A helical minibinder against FlgD

The surface covered by the binder on FlgD, the basal-body rod modification protein of Salmonella typhimurium, was mostly helical. It mixed leucines and isoleucines with polar side chains and adjoined a partly charged patch near the C-terminus. The binder had 79 residues, arranged as two helices joined by a loop. All structures and binding effects described here were computed; none were measured.

Target sequence: MSIAVNMNDPTNTGVKTTTGSGSMTGSNAADLQSSFLTLLVAQLKNQDPTNPLQNNELTTQLAQISTVSGIEKLNTTLGAISGQIDNSQSLQATTLIGHGVMVPGTTILAGKGAEEGAVTSTTPFGVELQQPADKVTATITDKDGRVVRTLEIGELRAGVHTFTWDGKQTDGTTVPNGSYNIAITASNGGTQLVAQPLQFALVQGVTKGSNGNLLDLGTYGTTTLDEVRQII

Starting binder: SEEEEIQEAFDEFIEEVEEEVDKAAEEMQEMIDEFNEKDRSIEAYIKLLRAIKRRAKEAQEKLLELFRELVRRLREILQ

A model of the two together, with the target as the first chain:
């Protein structure tokens, strides 16, 4: 989370200085920077040039200079955001109880009651696109992986889109009750695009987690609020 | 000198890191201010959470790119 650095040295009170942000952090950061640079140069002199540093190593090395003044400002801002979000989060999250939400996932549920005249209902599905697509296709499969329906959705602009399947197979027959899977492909000008499938879940409750509220989605488990793409 | 070039490359890297972090912090604070001033609905709150997460990821990616550039420059100096 945040790096514990003592930025607030009371012995600096009343001292006329313009170094860094007017704090002692500049001199401590300079010592850490010098040590880091020395180690980095030594590593480069001894490293095989055909084996460049990997992202995990780079992230670890950046963490070693996390006491650099700029990184601490970002951590302070994220801390303030977290505090502000926590203060309002429980009240706002409870307004979702009883609402449907669209979240990342591929499940469609199909069901028909036992009463006479009952019709098959299905839960909505959707897609999130980061850019426009001129061809979007949804393929619905049963639990054995057999295709029961292909839907030619067509052209969609960027954003979140929600659809409903009528529960009918390609031959027009109604599917059995159960869980089905959706796969979505999207392209533009023949180039395949990233498409995030969305599934429907009913918010049944709010549970406190260590990092804020979790939405209880029943059989789908729990999710964080930032996973919600749409409220229905 | 080689030592001076190494120190100059590192100083420039630190400056660019500080610039990106300051920019990200300012942009996130603007998102918070807009949320607080305009629409505090649950929909706007969810969008705020996602926007902040996305901006933090962009900052991390930029910092990694700046570090890769530093490494490349140091290799040229040490060559």
């Amino acid at each position: 989370m945040s790096i514990a650095v003592n930025m607030n040295d009371p012995t600096n009170t009343g001292v006329k200085t313009t170094t860094g942000s007017g704090s002692m952090t500049g001199s401590n950061a300079a010592d850490l920077q010098s040590s880091f640079l020395t180690l980095l140069v030594a590593q480069l002199k001894n490293q095989d040039p055909t084996n460049p540093l990997q992202n995990n190593e780079l992230t670890t090395q950046l963490a070693q200079i996390s006491t650099v003044s700029g990184i601490e400002k970002l951590n302070t801002t994220l801390g303030a955001i977290s505090g502000q979000i926590d203060n309002s989060q429980s009240l706002q999250a409870t307004t979702l109880i009883g609402h449907g939400v669209m979240v990342p996932g591929t499940t469609i549920l199909a069901g028909k009651g036992a009463e006479e005249g009952a019709v098959t209902s299905t839960t909505p599905f959707g897609v999130e696109l980061q850019q426009p697509a001129d061809k979007v296709t949804a393929t619905i499969t049963d639990k054995d992986g057999r295709v029961v329906r292909t839907l030619e959705i067509g052209e969609l602009r960027a954003g979140v889109h929600t659809f409903t399947w009528d529960g009918k197979q390609t031959d027009g027959t109604t599917v059995p009750n159960g869980s089905y899977n959706i796969a979505i492909t999207a392209s533009n000008g023949g180039t395949q695009l990233v498409a995030q499938p969305l599934q429907f879940a009913l918010v049944q409750g709010v549970t406190k987690g260590s990092n804020g509220n979790l939405l209880d989605l029943g059989t789908y488990g729990t999710t964080t609020l930032d996973e919600v793409r749409q409220i229905i | 000198s080689e030592e001076e070039e190494i120190q100059e490359a590192f100083d420039e890297f630190i400056e660019e890191v500080e610039e990106e972090v300051d920019k990200a912090a300012e942009e996130m604070q603007e998102m918070i201010d807009e949320f607080n001033e305009k629409d505090r609905s649950i929909e706007a709150y969810i969008k705020l959470l996602r926007a902040i997460k996305r901006r933090a990821k962009e900052a991390q990616e930029k910092l990694l790119e700046l570090f890769r550039e530093l490494v490349r420059r140091l290799r040229e100096i040490l060559q």

Each trial was built on, and compared with, the best design so far, initially the starting binder. Mutations were carried forward only where stated.

Trial 1. The F10E+F13L+R75Y substitutions were predicted to be about neutral for affinity. They replaced two aromatic rings in the binder's first helix and a positive charge in its second. Neither this variant nor the starting binder could be placed reliably on the target, so contacts offered no explanation.

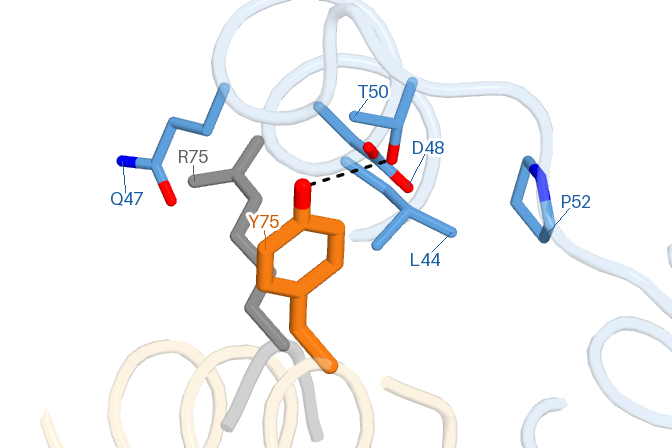
R75Y near target L44, Q47 and P52, with the old side chain gray, the new one orange and target residues blue. These views use one predicted model apiece and draw its polar contacts as dashes; the discussion ignores those that don't recur across predictions.

Trial 2. With I32V+Y45L, the binder was predicted to bind more tightly, and both mutations were kept. A credible pose emerged, with V32 in the first helix against target I81 and I85, and L45 in the second against target Q89. Smaller nonpolar side chains may have let the helices settle together, though neither mutation was tested alone.

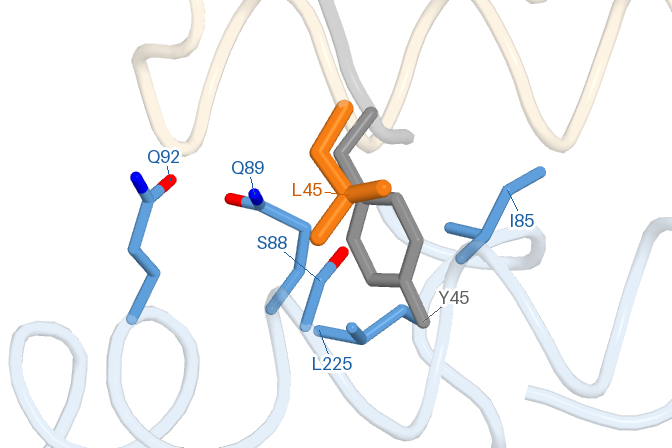
Y45L beside target I85, Q89 and Q92.

Trial 3. When V17Q was modeled, the stability of the complex was essentially unaffected. This first-helix position grazed target S69 and G70 as valine, and S66 and T67 as glutamine. Such marginal contact may explain why either a nonpolar or a polar group was tolerated.

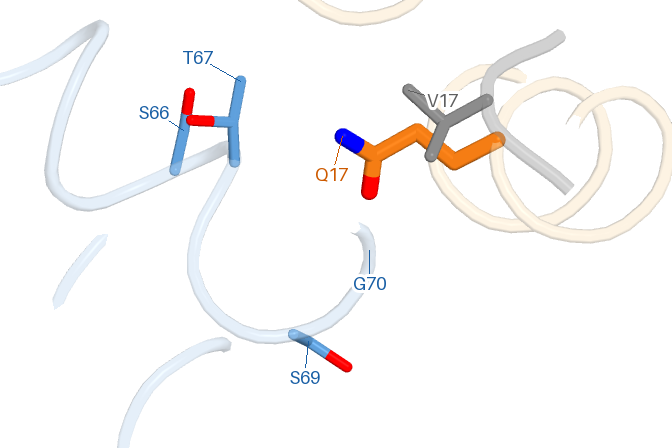
V17Q near target S66, T67, S69 and G70.

Trial 4. The S41Q+R68A mutations left predicted affinity about the same. Binder loop position 41 only brushed target Q92 in either form. Alanine in the second helix gave up the arginine's hydrogen bond to target N55 and its packing on L58, suggesting that these were dispensable or offset elsewhere.

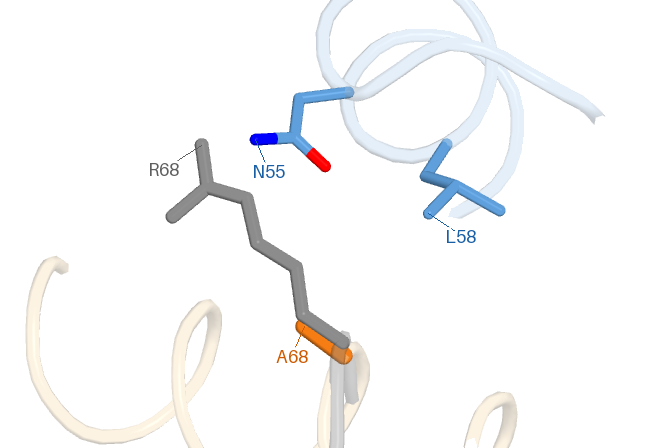
R68A beside target N55 and L58.

Trial 5. With F35Y+N36Y+E61Q, the modeled binder appeared to bind more tightly, and all three were carried forward. Late in the first helix, Y35 hydrogen-bonded to target S88 and Q92, where phenylalanine, lacking a hydroxyl, had made no lasting contact. Binder N36 had merely skimmed target Q84, whereas Y36 hydrogen-bonded to its backbone and lay against target I85 and S88. Second-helix position 61 remained out of contact, making the tyrosines the likelier contributors.

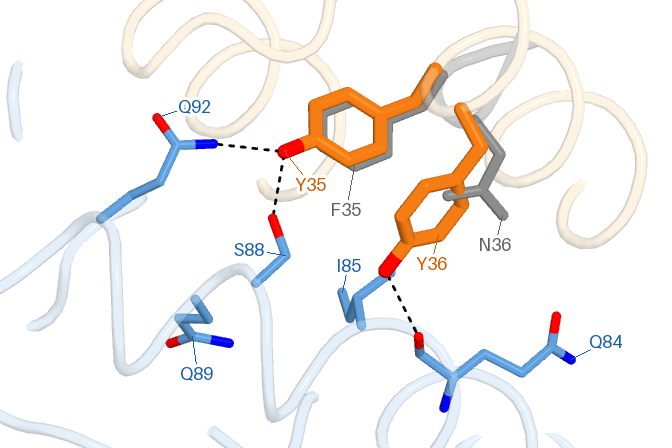
F35Y and N36Y facing target Q84, I85, S88 and Q92.

Trial 6. When S41T+L45Y+I46K was modeled, the complex was greatly destabilized, and no reliable pose remained. Just beyond the loop carrying position 41, binder L45 had rested on target Q89, Q92 and L225, and binder I46 on target L225 and V228. Restoring the bulky tyrosine or bringing a charge to this nonpolar patch could each have been responsible.

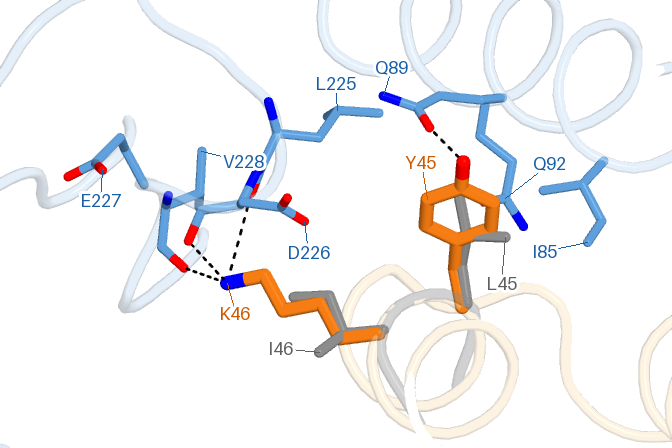
L45Y and I46K near target Q89, L225 and V228, with the old binder laid onto the new pose.

Trial 7. The A25E+I42V substitutions slightly reduced predicted affinity. First-helix position 25 still packed on target T77. At the start of the second helix, the shorter valine retained packing on target Q92 and L96 but lost L225, I231 and a backbone hydrogen bond to Q92. The cost could not be assigned to either mutation.

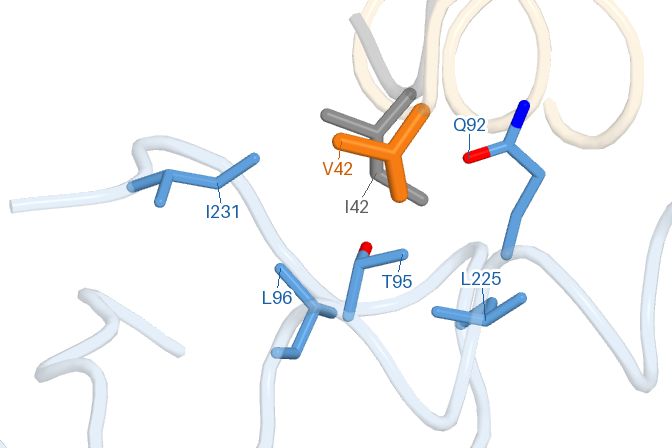
I42V among target Q92, L96, L225 and I231.

Trial 8. With I46W+I52V+K57M, all in the second helix, the binder was expected to bind less tightly. W46 extended its reach to target Q230 and I231, V52 exchanged target I3 for M1, and M57 stayed clear. Binder Y35 and I42 lost their hydrogen bonds to target Q92, so accommodating the large indole may have disturbed its neighbors.

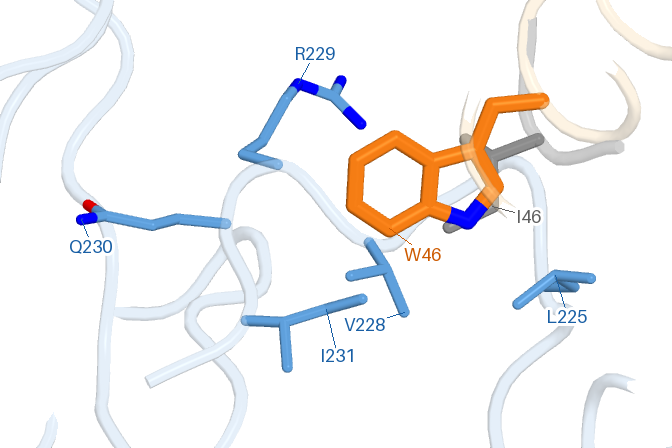
I46W beside target L225, V228, Q230 and I231.

Trial 9. When Y35T was modeled, the complex was destabilized. Threonine retained a hydroxyl but seemed too short to reach target S88 and Q92, and the adjacent binder Y36 lost its hydrogen bond to target Q84. This single mutation showed that the tyrosine mattered to the prediction.

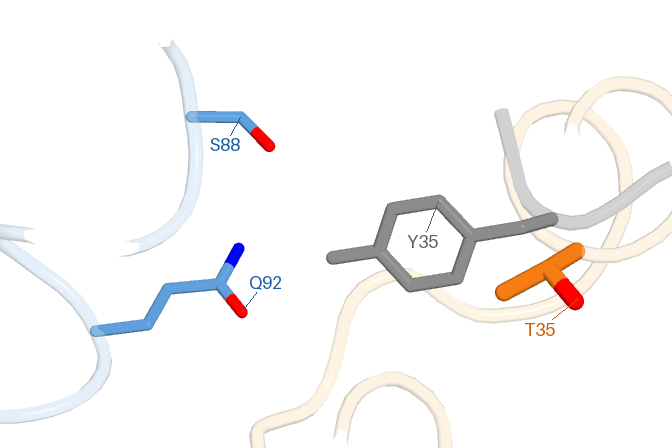
Y35T opposite target S88 and Q92.

Trial 10. The F10L+R75N mutations were roughly neutral for computed affinity. In the first helix, leucine preserved packing on target Q33 and F36 while trading L37 and V68 for L32. Near the binder's C-terminus, asparagine lost the arginine's hydrogen bond to target Q47. An aliphatic group apparently could serve at position 10, at least in this pairing.

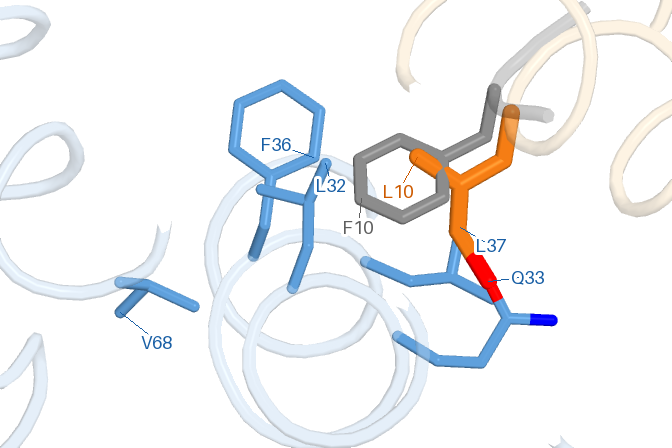
F10L among target L32, Q33, F36 and L37.

Trial 11. With I6V+Q29M+F67W, the modeled binder appeared to bind less tightly. In the first helix, V6 no longer reached target V41, and M29 lacked the amide that had hydrogen-bonded to target Q84. In the second, W67 left target F36 and met L53 and Q61. Any of these changes could have contributed.

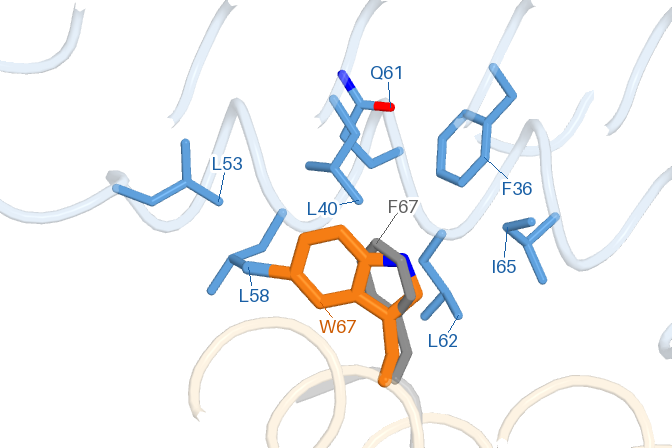
F67W among target F36, L53, L58, Q61 and L62.

Trial 12. When V21Y+Y36E+I42L was modeled, the complex was strongly destabilized, and the pose shifted. Midway along the first helix, Y21 brought a large ring against target G70, I71 and L74. E36 forfeited the tyrosine's packing and hydrogen bond, while L42 kept the isoleucine's partners. Crowding at position 21 and the loss at 36 were plausible causes, though a cost from leucine was not excluded.

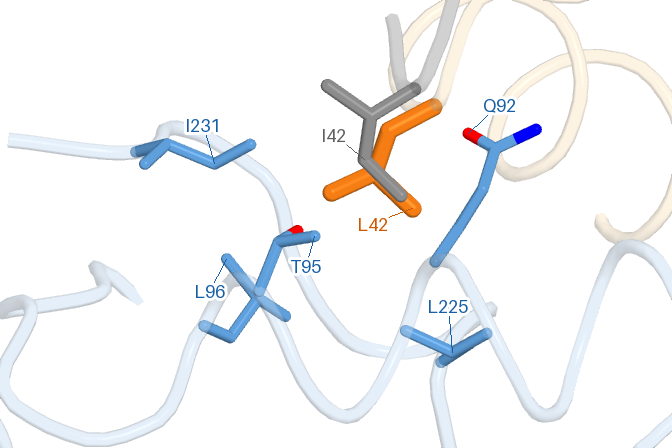
I42L among target Q92, L96, L225 and I231.

Trial 13. The F10Y+K53M substitutions reduced predicted affinity. Y10 stayed on target F36 and L37 but left Q33 and V68. In the second helix, K53 had formed salt bridges with target D226 and E227, whereas methionine lay against target M1 and V5. Removing the acidic pair's positive partner was a reasonable explanation, but it was not tested separately.

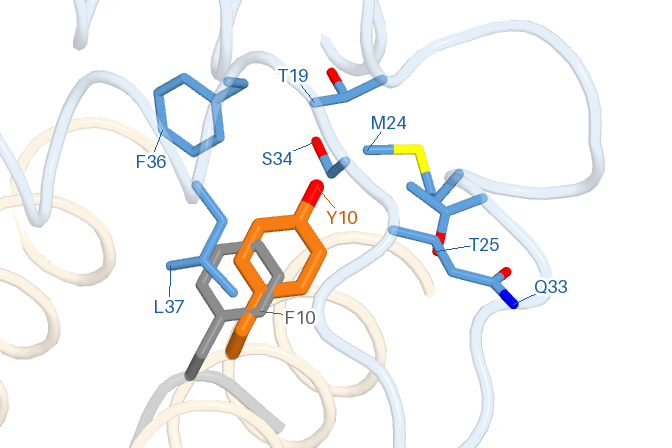
F10Y near target T25, S34, F36 and L37.

Trial 14. With V17Q+I42V, the binder was predicted to bind more tightly, and this became the best design so far. Q17 only grazed target S69 and G70, and V42 again gave up target L225 and I231. Binder L49 gained packing on target Q89, while binder Y35 lost its bond to target Q92. These contacts did not explain the gain. Neither mutation had helped in its earlier setting, which suggested a dependence on context.

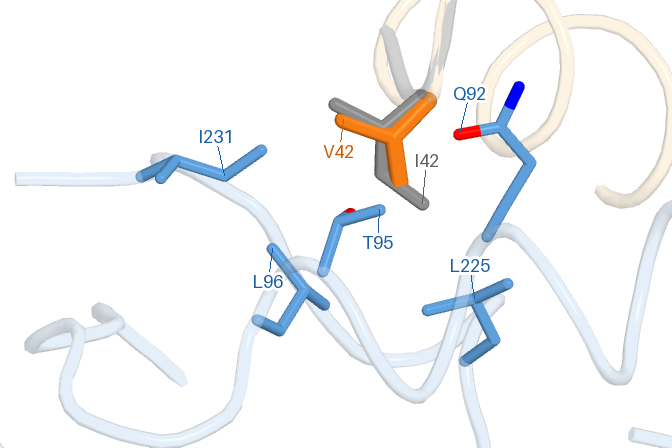
I42V beside target Q92, T95 and L96.

Trial 15. When V42I+F67L was modeled, the complex was about as stable as before. Isoleucine recovered target L225, I231 and the backbone hydrogen bond to Q92. Binder L67 kept target L62 but moved from F36 and L40 toward T59, A63 and S66. The two effects may have been small or may have cancelled.

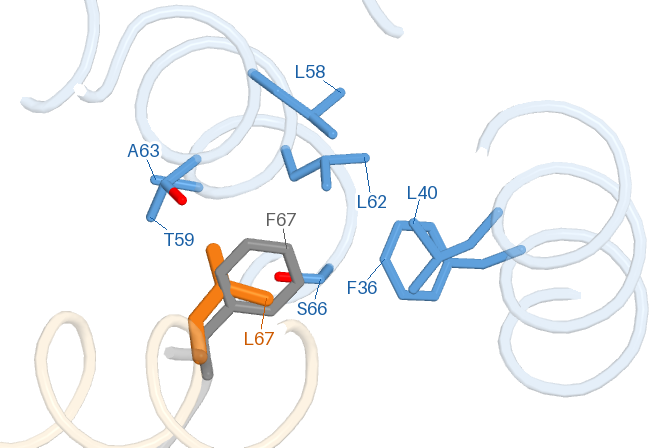
F67L among target F36, L40, T59 and L62.

Trial 16. The V42L substitution lowered predicted affinity. Leucine reached the same target residues as isoleucine, yet binder E43 lost target I231 and binder F10 lost target F36. Its different branching may have altered how the binder sat, so that fuller local contact gave a poorer overall fit.

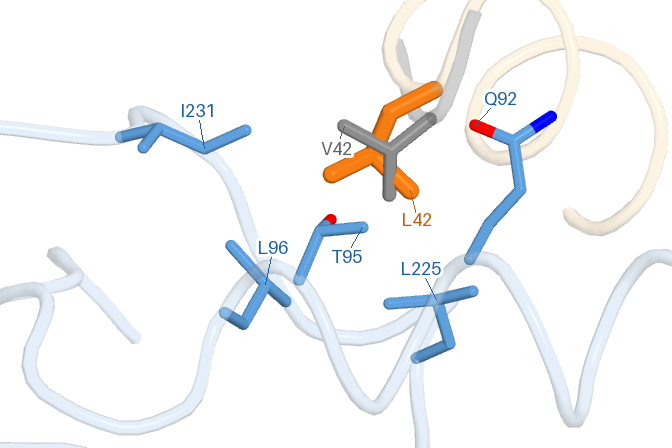
V42L among target Q92, L96, L225 and I231.

Trial 17. With Q7L, the modeled binder appeared to bind just as tightly. Both side chains, early in the first helix, made only glancing contact with target L37. The added hydrophobic surface was probably too peripheral to be usefully buried.

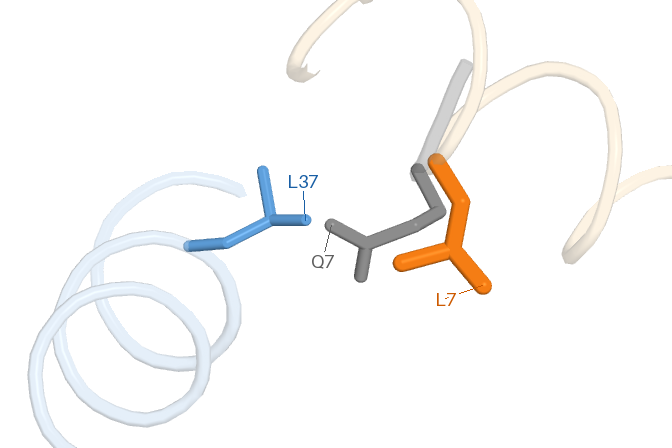
Q7L near target L37.

Trial 18. When Q60Y was modeled, the complex was slightly stabilized, and the mutation was kept. Midway along the second helix, glutamine had scarcely reached target M7, N12 and L74. Tyrosine packed against target I71, L74 and L78 and hydrogen-bonded to N75. A ring with a polar tip seemed well matched to this nonpolar patch bordered by an amide.

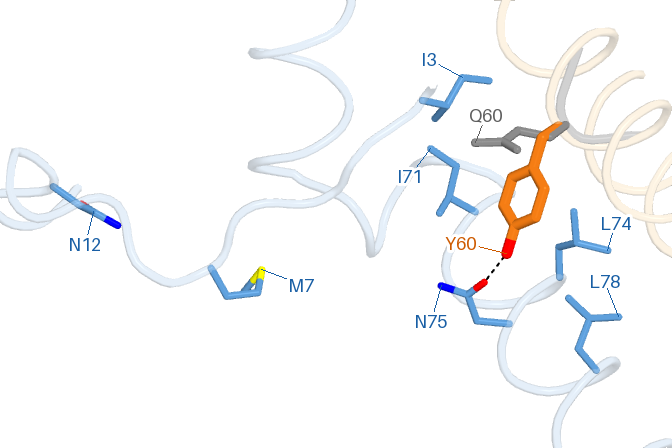
Q60Y facing target I71, L74, N75 and L78.

Trial 19. The M28Y+V42S+Y60W mutations greatly reduced predicted affinity. Y28 in the first helix added packing on target L74 and T77, and S42 hydrogen-bonded to target Q92 and T95, but W60 lost target I71 and the bond to N75. Two enlarged side chains may have competed for room around target L74 and L78, or serine may have covered target L96 poorly.

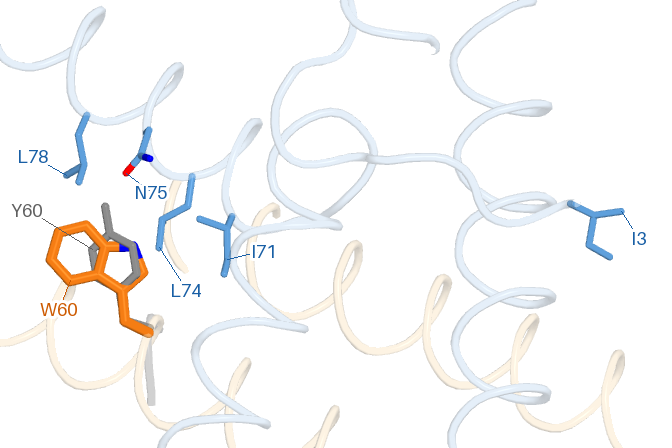
Y60W facing target I71, L74, N75 and L78.

The best design overall came from trial 18. It carried V17Q+I32V+F35Y+N36Y+I42V+Y45L+Q60Y+E61Q, had a confidently modeled interface, and was predicted to bind far better than the starting binder.

Final binder: SEEEEIQEAFDEFIEEQEEEVDKAAEEMQEMVDEYYEKDRSVEALIKLLRAIKRRAKEAYQKLLELFRELVRRLREILQ

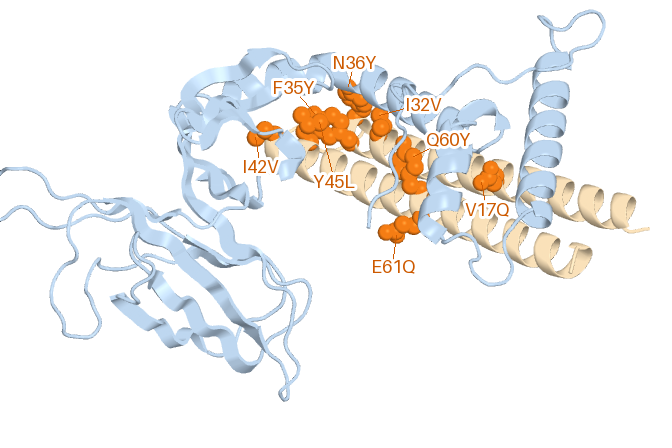
The final complex, with the target pale blue, the binder pale orange and side chains that differ from the start as orange spheres.

The predictions favored a long nonpolar binder face with polar groups at particular sites. Binder M28, V32 and Y60 covered the target's ridge of I71, L74, L78, I81 and I85, while binder I6, F10, F67, L74 and L78 covered nonpolar target residues from F36 to L62. Tyrosine suited binder positions 35, 36 and 60, reaching hydrogen-bond partners at target S88, the Q84 backbone and N75, respectively. Single mutations supported this at positions 35 and 60.

Near target Q92 and L225, the predictions favored aliphatic binder residues: valine or perhaps isoleucine at 42, leucine at 45 and isoleucine at 46. Lysine at 53 complemented target D226 and E227. They disfavored leucine at binder position 42 and threonine at 35. Less certainly, because the mutations came in groups, they also argued against a charge at 36 or 46, loss of the charge at 53, tyrosine at 21, 28 or 45, and tryptophan at 46, 60 or 67.